Notes on a Designed Minibinder for a Bacterial Cyclodiphosphate Synthase

The target is 2-C-methyl-D-erythritol 2,4-cyclodiphosphate synthase from bacteria, an enzyme of the non-mevalonate route to isoprenoids. The chain modelled here may be one domain of it.

Target sequence: MSLLLRVGIGYDSHRFGEGGPMRLGGIDIPSDRHCAGHSDGDAICHAVTDALLGAAGLGDIGEMFPDTDAANKGKDSVVMLEAAVSRLHAAGWRVGNVDITVITQQPKIGPHRAAMRDRLATVLGVNSTEVFVKGKTNEGLGWIGREEGLGVIATATILAIGSSTL

The binder is a minibinder of 90 residues, mostly strands.

Starting design: GRVNIKLKIRVKLESGEVKEYDYSEAEEYTEIELKPGEKYEKDDLTVTAKERENGVKVTIKYKNLNIRLIIDVEGKKVKKVTVEVVVIEN

Predicted structure:
């Protein structure tokens, strides 16, 4: 018995480095800081990648794009997400919807929500109404409140290619 | 409304070998044949085949829906791609 719908979850966090812009949700946000890491630091793209791969049972971003592979240094996270979507399709799945929570003191997410939704929807091959992005300050607590970095939680549904909903 | 895409893909190699990818079943399909580099367009449906390092990328786009299939044939030469597709809107 096979299901026509599956769900995945992804998490990613990044330490802040000095100087902007911040790459987040496939767009550049004016900022005095950026997300540090081996790629362009786009934690939204990373968390969404993990959610999709997990939903399909295809692994995670680290397995697909190992840090030990020099080809991945500085890689555009949108390109990584595009590749994951292609792998998803090859396995017989397509993206349903994606819901994203960014946990950070800065930057504020609201002003950038529409642009992120549009960019991510294009990358995912869905309508912008299937993507949502929201921010939380974590109540000023912990390493989030101390502005040491940010965290992202993403959930995603995937649908069997050829399936219909309602 | 809702969009449902029923899909089968056949990739024919220059060797004569055929690889089949059956994603769904339908009573009838529009059959589209493309060589690498070619594009089919009719109404809101676009289907492309693009040569890649180790195979071919087949893209099926209908309005905002965009399905991208990378078919790895281990660097073998692709002669043509047949896409059998039907789009059902409710």
């Amino acid at each position: 018995m096979s299901l026509l719908l599956r769900v995945g979850i992804g998490y990613d966090s990044h330490r802040f480095g000095e100087g902007g812009p911040m790459r987040l949700g496939g767009i550049d946000i004016p900022s005095d800081r950026h997300c540090a890491g081996h790629s362009d630091g786009d934690a939204i793209c990373h968390a969404v990648t993990d959610a999709l791969l997990g939903a399909a049972g295809l692994g995670d971003i680290g397995e697909m794009f190992p840090d030990t592979d020099a080809a991945n240094k500085g890689k555009d996270s949108v390109v990584m997400l595009e590749a994951a979507v292609s792998r998803l399709h090859a396995a017989g799945w397509r993206v349903g919807n994606v819901d994203i929570t960014v946990i950070t003191q800065q930057p504020k997410i609201g002003p950038h929500r529409a642009a992120m939704r549009d960019r991510l929807a294009t990358v995912l091959g869905v309508n912008s109404t299937e993507v949502f992005v929201k921010g939380k300050t974590n109540e000023g607590l912990g390493w989030i409140g101390r502005e040491e970095g940010l965290g992202v939680i993403a959930t995603a549904t995937i649908l069997a290619i050829g399936s219909s909903t309602l | 409304g809702r969009v449902n895409i029923k899909l089968k893909i056949r990739v024919k190699l220059e060797s004569g070998e055929v690889k089949e990818y059956d994603y769904s079943e339908a009573e009838e399909y529009t059959e589209i044949e493309l060589k690498p580099g070619e594009k089919y367009e009719k109404d809101d449906l676009t289907v492309t085949a693009k040569e890649r390092e180790n195979g071919v990328k087949v893209t099926i786009k209908y309005k905002n829906l965009n399905i991208r299939l990378i078919i790895d044939v281990e660097g073998k030469k692709v002669k043509k791609v047949t896409v059998e597709v039907v789009v059902i809107e409710n």

All structures and outcomes below were computed, and none of them should be taken as a laboratory result.

In the starting model, two binder strands did most of the work. Strand 1 ran beside a target loop near the end of its chain. There the side chain of the binder's Asn4 hydrogen-bonded to the backbone of target Gly162 and Ser163, and Ile5 paired backbone to backbone with Gly162. Strand 7 lay against a target helix, with Ile67 and Leu69 on His89 and Ile70 on Ser86. Its Arg68 reached the backbone of target Val123 with its side chain. Nearby, the binder's Arg2 rested on Thr165, and Tyr23 covered Gly92 and Ile161. Each trial below changed one or more binder residues and was compared with the best design so far, called the reference.

Trial 1. The mutations were Asn4Lys on strand 1 and Arg68Leu and Leu69Phe on strand 7. Affinity annotation for the three together: a predicted decline from the reference, which stayed the starting design. Asn4 had held the backbone of target Gly162 and Ser163, Arg68 the backbone of Val123, and Leu69 had covered His89. The model offered no trustworthy placement for any of the replacements. One likely factor is that leucine at 68 has no polar group with which to replace arginine's hydrogen bond, but the three changes cannot be separated.

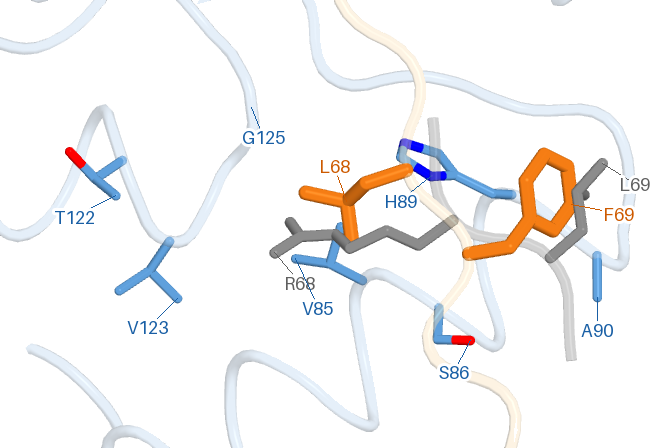
Close-up of Arg68Leu and Leu69Phe near target residues Ser86, His89 and Val123, with the old side chains in gray, the new ones in orange and the target's residues in blue. The close-ups each come from a single predicted structure, whose polar contacts are dashed; the discussion ignores those that don't recur across predictions.

Trial 2. The mutations were Asn4Leu on strand 1 and Asn54Leu in a loop. Effect of the pair: predicted unfavorable for binding, so the starting design remained the reference. Asn4 had both hydrogen-bonded and packed along target residues 162 to 164, while Asn54 had no steady contact to lose. The new pose was too uncertain to read. In the old pose, leucine's nonpolar side chain could not have kept asparagine's hydrogen bonds, which may have contributed.

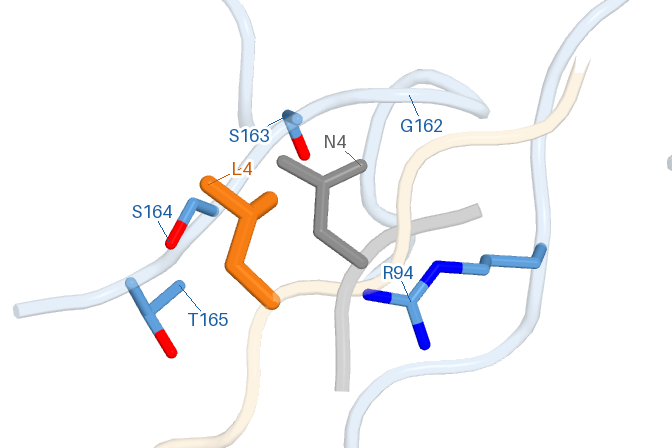
Close-up of Asn4Leu, laid onto the earlier design's pose, near target residues Gly162, Ser163 and Ser164.

Trial 3. The mutations were Asn4Leu and Asn54Leu again, now with Ile70Leu on strand 7. Against the target, this variant was predicted to perform far better than the reference, and it became the new one. The binder shifted on the target. Leu4 packed on Ser163 and Ser164, and Leu70 covered Glu82 as well as Ser86, with its backbone hydrogen-bonded to Ser86 and His89. Tyr21 now met Ala90, the side chain of Tyr23 bonded to the backbone of His89, and Ile67 reached Arg94. In exchange, the strand 1 bonds from Ile5 and Lys6 to Gly162 were lost, as was Asn64's contact with Asn127. Leu54 still touched nothing steadily. Since Ile70Leu is the only difference from trial 2, it appears decisive alongside the other two, though it was not tested alone. Its wider nonpolar contact with the helix is a plausible reason.

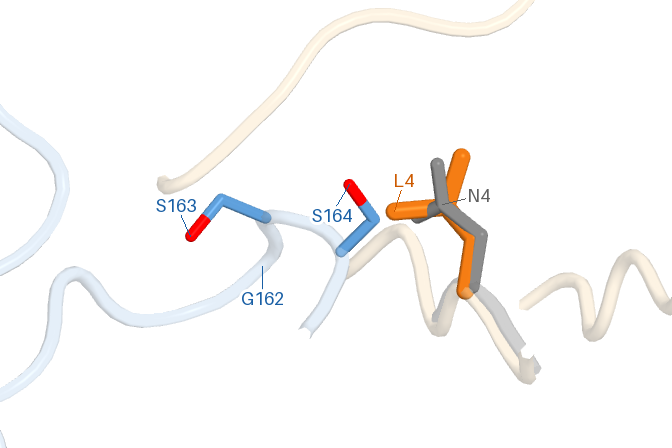
Close-up of Asn4Leu, with the old binder laid onto the new pose, near target residues Gly162, Ser163 and Ser164.

Trial 4. The mutation was Tyr21Val on strand 2. Affinity annotation: a large predicted decline from the reference, which was kept. Tyr21 had packed on target Ala90, and with valine the model no longer settled on a reliable pose. Valine is smaller and has no aromatic ring, so it probably covers this alanine less well.

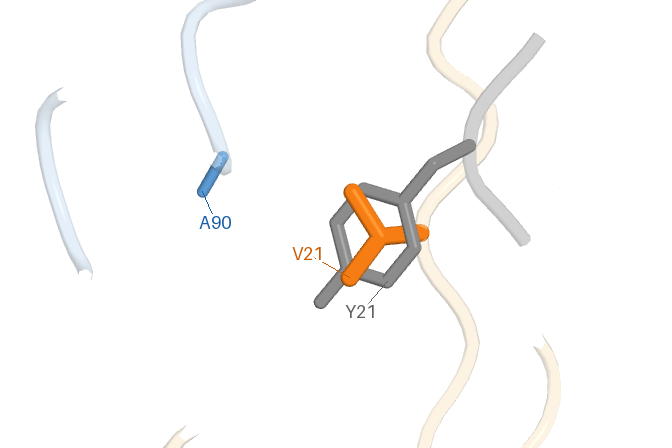
Close-up of Tyr21Val near target residue Ala90.

Trial 5. The mutation was Leu7Phe on strand 1. Its effect was predicted to be strongly unfavorable for binding, and the reference did not change. Leu7 had made only slight contact with target Ile161, and the phenylalanine could not be placed with any certainty. The larger ring may have crowded a spot where leucine only brushed the target.

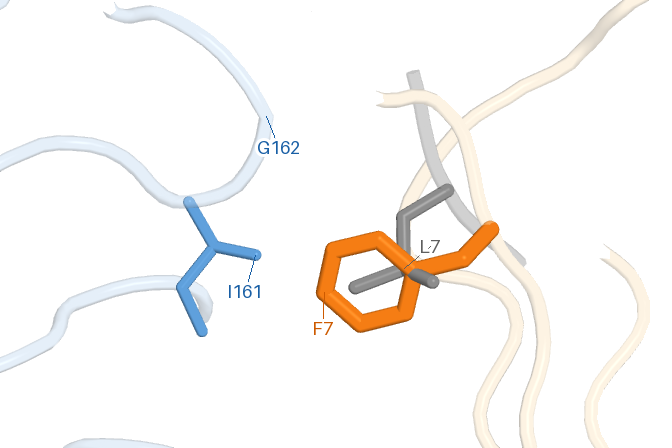
Close-up of Leu7Phe near target residues Ile161 and Gly162.

Trial 6. The mutations were Tyr21Phe on strand 2 and Leu65Ala and Leu69Ile on strand 7. Against the target, the triple variant was predicted to perform far worse than the reference, which was retained. Tyr21 had packed on Ala90, Leu69 on His89 and Ile161, and Leu65 had grazed Arg94. None of the three new side chains had a dependable position. All the changes are modest in chemistry, and the contacts do not show which one mattered.

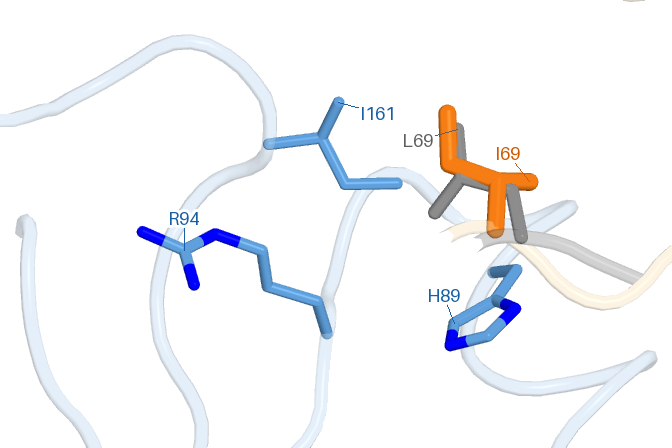
Close-up of Leu69Ile near target residues His89, Arg94 and Ile161.

Trial 7. The mutations were Leu4Lys and Lys6Phe on strand 1 and Arg68Lys on strand 7. Affinity annotation: a large predicted decline, leaving the reference from trial 3 in place. Leu4 had packed on Ser163 and Ser164. Arg68 had covered Gly125 and Val126, with side-chain hydrogen bonds to Asn127 and to the backbone of Val126. Lys6 had no steady contact. The predicted pose gave no firm contacts to compare. Putting a charge where nonpolar Leu4 had packed may have hurt, but the trial does not isolate it.

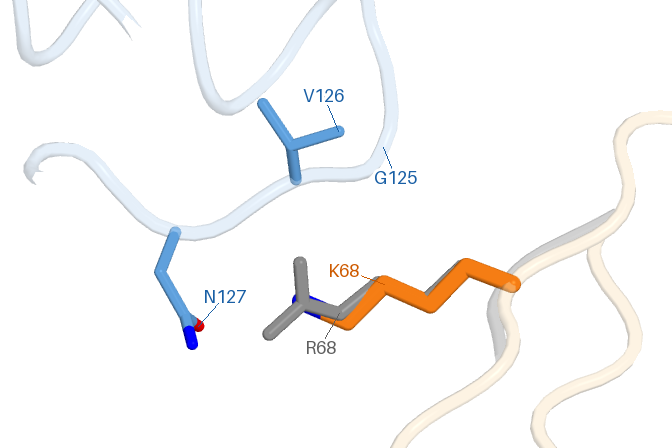
Close-up of Arg68Lys near target residues Gly125, Val126 and Asn127.

Trial 8. The mutation was Leu65Ser on strand 7. Its effect was predicted to be unfavorable for binding, and the reference stood. Leu65 had only grazed Arg94, whereas Ser65 packed on target Thr165 and hydrogen-bonded to it. At the same time, Tyr23 lost its hydrogen bond to the backbone of His89. That loss may have cost more than the new contact brought.

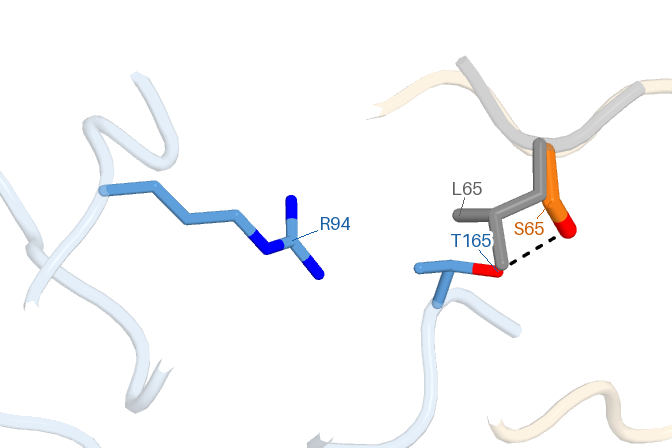
Close-up of Leu65Ser near target residues Arg94 and Thr165.

Trial 9. The mutation was Ile5Val on strand 1. Against the target, it was predicted to perform worse than the reference, so it was not carried forward. Ile5 had lightly touched Gly162 and Ser163. Val5 paired backbone to backbone with Gly162, and the neighboring Val3 gained a backbone hydrogen bond to Ser164. On contacts alone this looks like a gain, so they do not explain the result.

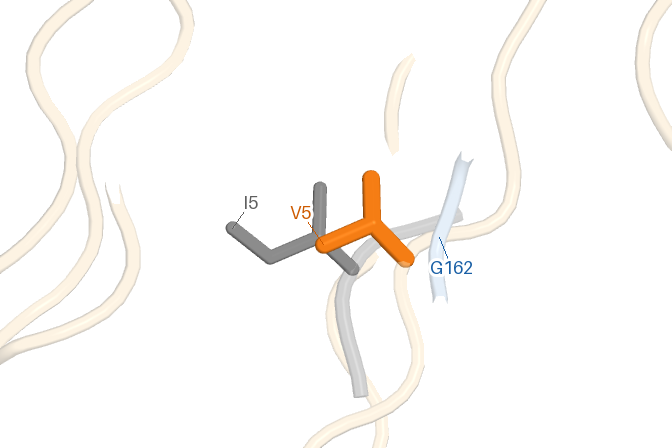
Close-up of Ile5Val near target residue Gly162.

Trial 10. The mutation was Arg2Tyr, in the loop before strand 1. Affinity annotation: a large predicted decline from the reference, which was unchanged. Arg2 had packed on target Leu166, while Tyr2 made only faint contact with Ser164, Thr165 and Leu166. Ile5 regained its backbone pairing with Gly162 and Leu65 packed on Ser164, but Tyr23 again lost its bond to His89. Tyrosine's bulky ring seems a poorer fit here than arginine's flexible chain.

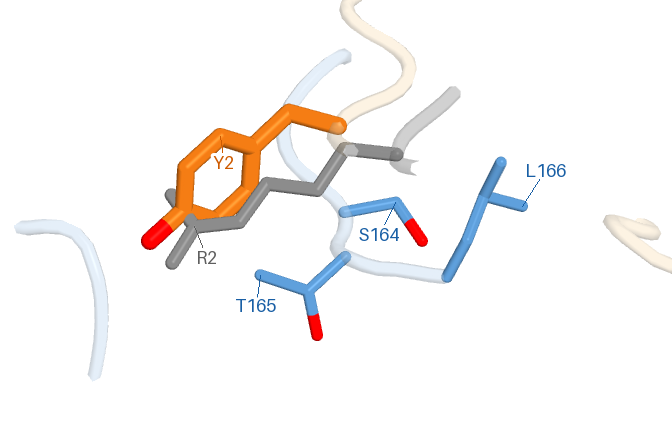
Close-up of Arg2Tyr near target residues Ser164, Thr165 and Leu166.

Trial 11. The mutations were Arg2Phe in the loop, Leu4Glu on strand 1 and Leu69Lys on strand 7. Their joint effect was predicted to be strongly unfavorable for binding, and the reference was kept. Arg2 had packed on Leu166, Leu4 on Ser163 and Ser164, and Leu69 on His89 and Ile161. No replacement had a pose worth interpreting. Lysine at 69 would set a charge against nonpolar Ile161, a likely but unisolated cost.

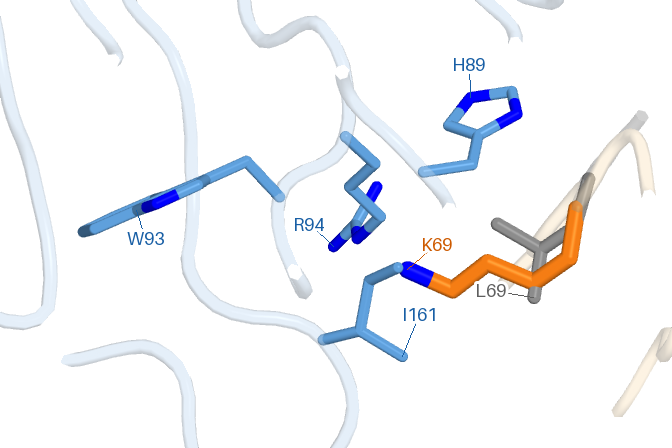
Close-up of Leu69Lys, laid onto the earlier design's pose, near target residues His89, Arg94 and Ile161.

Trial 12. The mutation was Asp72Pro, near the end of strand 7. Against the target, it was predicted to perform far better than the reference, and it took over that role. Asp72 had made a backbone hydrogen bond to Ser86. Pro72 gave that up and packed on Ala90 instead, while Val3 gained contact with Leu166. A nonpolar ring suits an alanine surface better than a charged side chain does, which may be part of the reason.

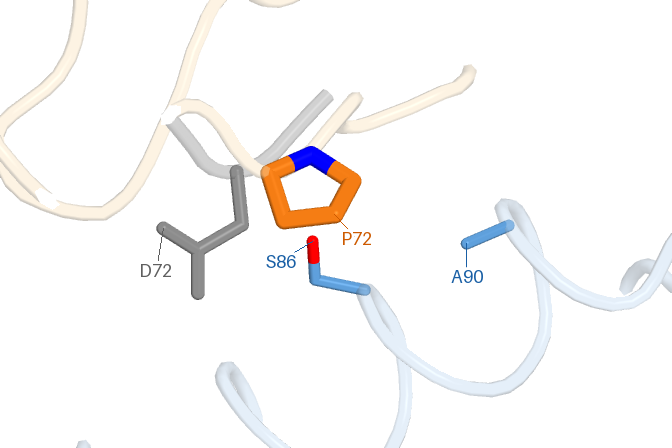
Close-up of Asp72Pro near target residues Ser86 and Ala90.

Trial 13. The mutations were Leu7Phe on strand 1 and Leu65Ser on strand 7. Affinity annotation for the pair: a predicted decline from the reference, which remained the trial 12 design. Phe7 now packed on Ile161, where Leu7 had only skimmed it. However, Ser65 made just a light contact with Thr165 in place of Leu65's packing on Ser164, and Val3 came away from Leu166. The gain at Ile161 apparently did not repay those losses.

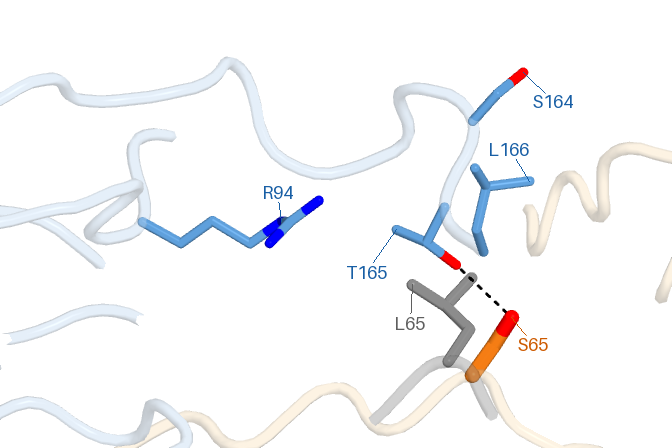
Close-up of Leu65Ser near target residues Ser164, Thr165 and Leu166.

Trial 14. The mutations were Leu65Ser and Ile67Met, both on strand 7. The effect of the pair was predicted to be favorable for binding, a plain improvement, and this design became the reference. Ser65 packed on Leu166 where Leu65 had packed on Ser164. Met67 left Arg94 for Ile161 and Leu166. Leu4 now packed on Ser164 and Ile5 on Leu166, although Val3 lost its packing there. Methionine's long, nonpolar chain plausibly suits these two residues. Ile67Met was never tried alone, so the gain belongs to the pair.

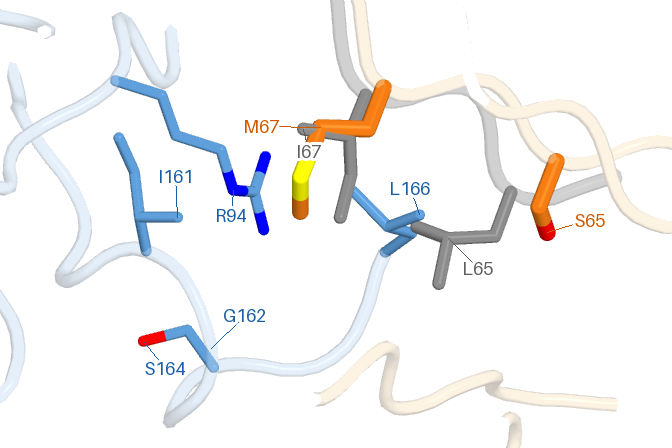
Close-up of Ile67Met and Leu65Ser near target residues Ile161, Ser164 and Leu166.

Trial 15. The mutations were Val3Ile on strand 1 and Arg68Phe and Leu69Arg on strand 7. Against the target, the variant was predicted to perform far worse than the reference. Val3 had paired backbone to backbone with Leu166, Arg68 had packed on Gly125 and Val126 and hydrogen-bonded to Asn127, and Leu69 had covered His89 and Ile161. The new arrangement was not predicted reliably. Phenylalanine cannot replace arginine's hydrogen bond to Asn127, which may be one cause among three changes.

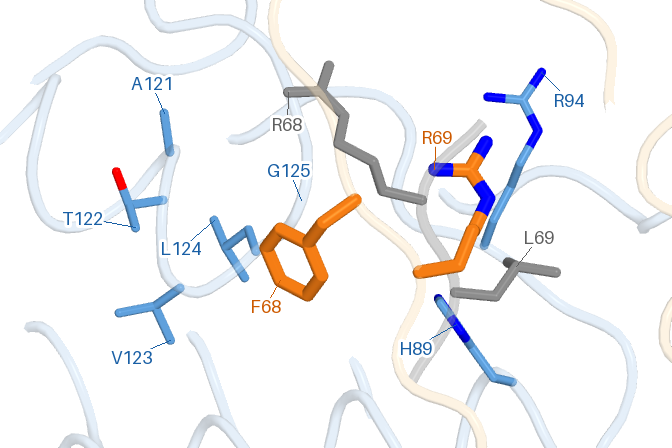
Close-up of Arg68Phe and Leu69Arg near target residues His89, Arg94 and Val123.

The best design overall was therefore the one from trial 14. It carries Asn4Leu, Asn54Leu, Leu65Ser, Ile67Met, Ile70Leu and Asp72Pro, and is predicted to bind far better than the starting design.

Final design: GRVLIKLKIRVKLESGEVKEYDYSEAEEYTEIELKPGEKYEKDDLTVTAKERELGVKVTIKYKNSNMRLLIPVEGKKVKKVTVEVVVIEN

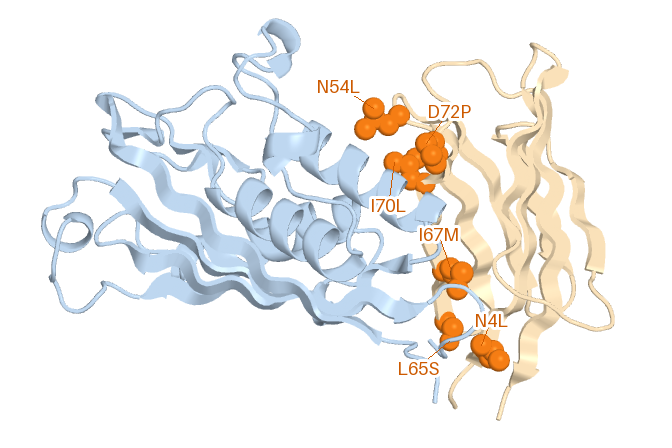
The whole final complex, with the target in pale blue, the binder in pale orange and the side chains that differ from the start as orange spheres.

What this target wants from a binder, as far as the predictions go, is a mostly nonpolar strand 7 with a few well-placed polar contacts. Against the helix, they favor leucine at 70, over Glu82 and Ser86, and proline at 72, over Ala90. Leucine at 69 covers His89 and Ile161. Phenylalanine, isoleucine, lysine and arginine there all came in losing groups, so keeping leucine is the safer choice, not a proven rule. Tyrosine at 21 is favored over valine on Ala90, while phenylalanine failed only in company.

Around the target's final loop, methionine at 67 with serine at 65 is favored over Ile161 and Leu166. Serine at 65 fared worse without that methionine, so the two are best treated as a unit. Leucine at 4 belongs to the successful combination, but it did not succeed without leucine at 70. Lysine and glutamate at 4 appeared only in losing groups. Position 2 favors arginine over tyrosine, position 5 isoleucine over valine, and position 7 leucine over phenylalanine.

Polar side chains still have their place. Arginine at 68 meets Asn127, and every group that replaced it lost. In the final model, Arg52 also forms a salt bridge with target Glu82, and Tyr23 bonds to the backbone of His89. The predictions advise against adding charge at the nonpolar positions 4 and 69, and against bulky rings at 2 and 7. They also warn against judging a mutation by its new contacts alone, since some variants gained contacts and still ranked lower.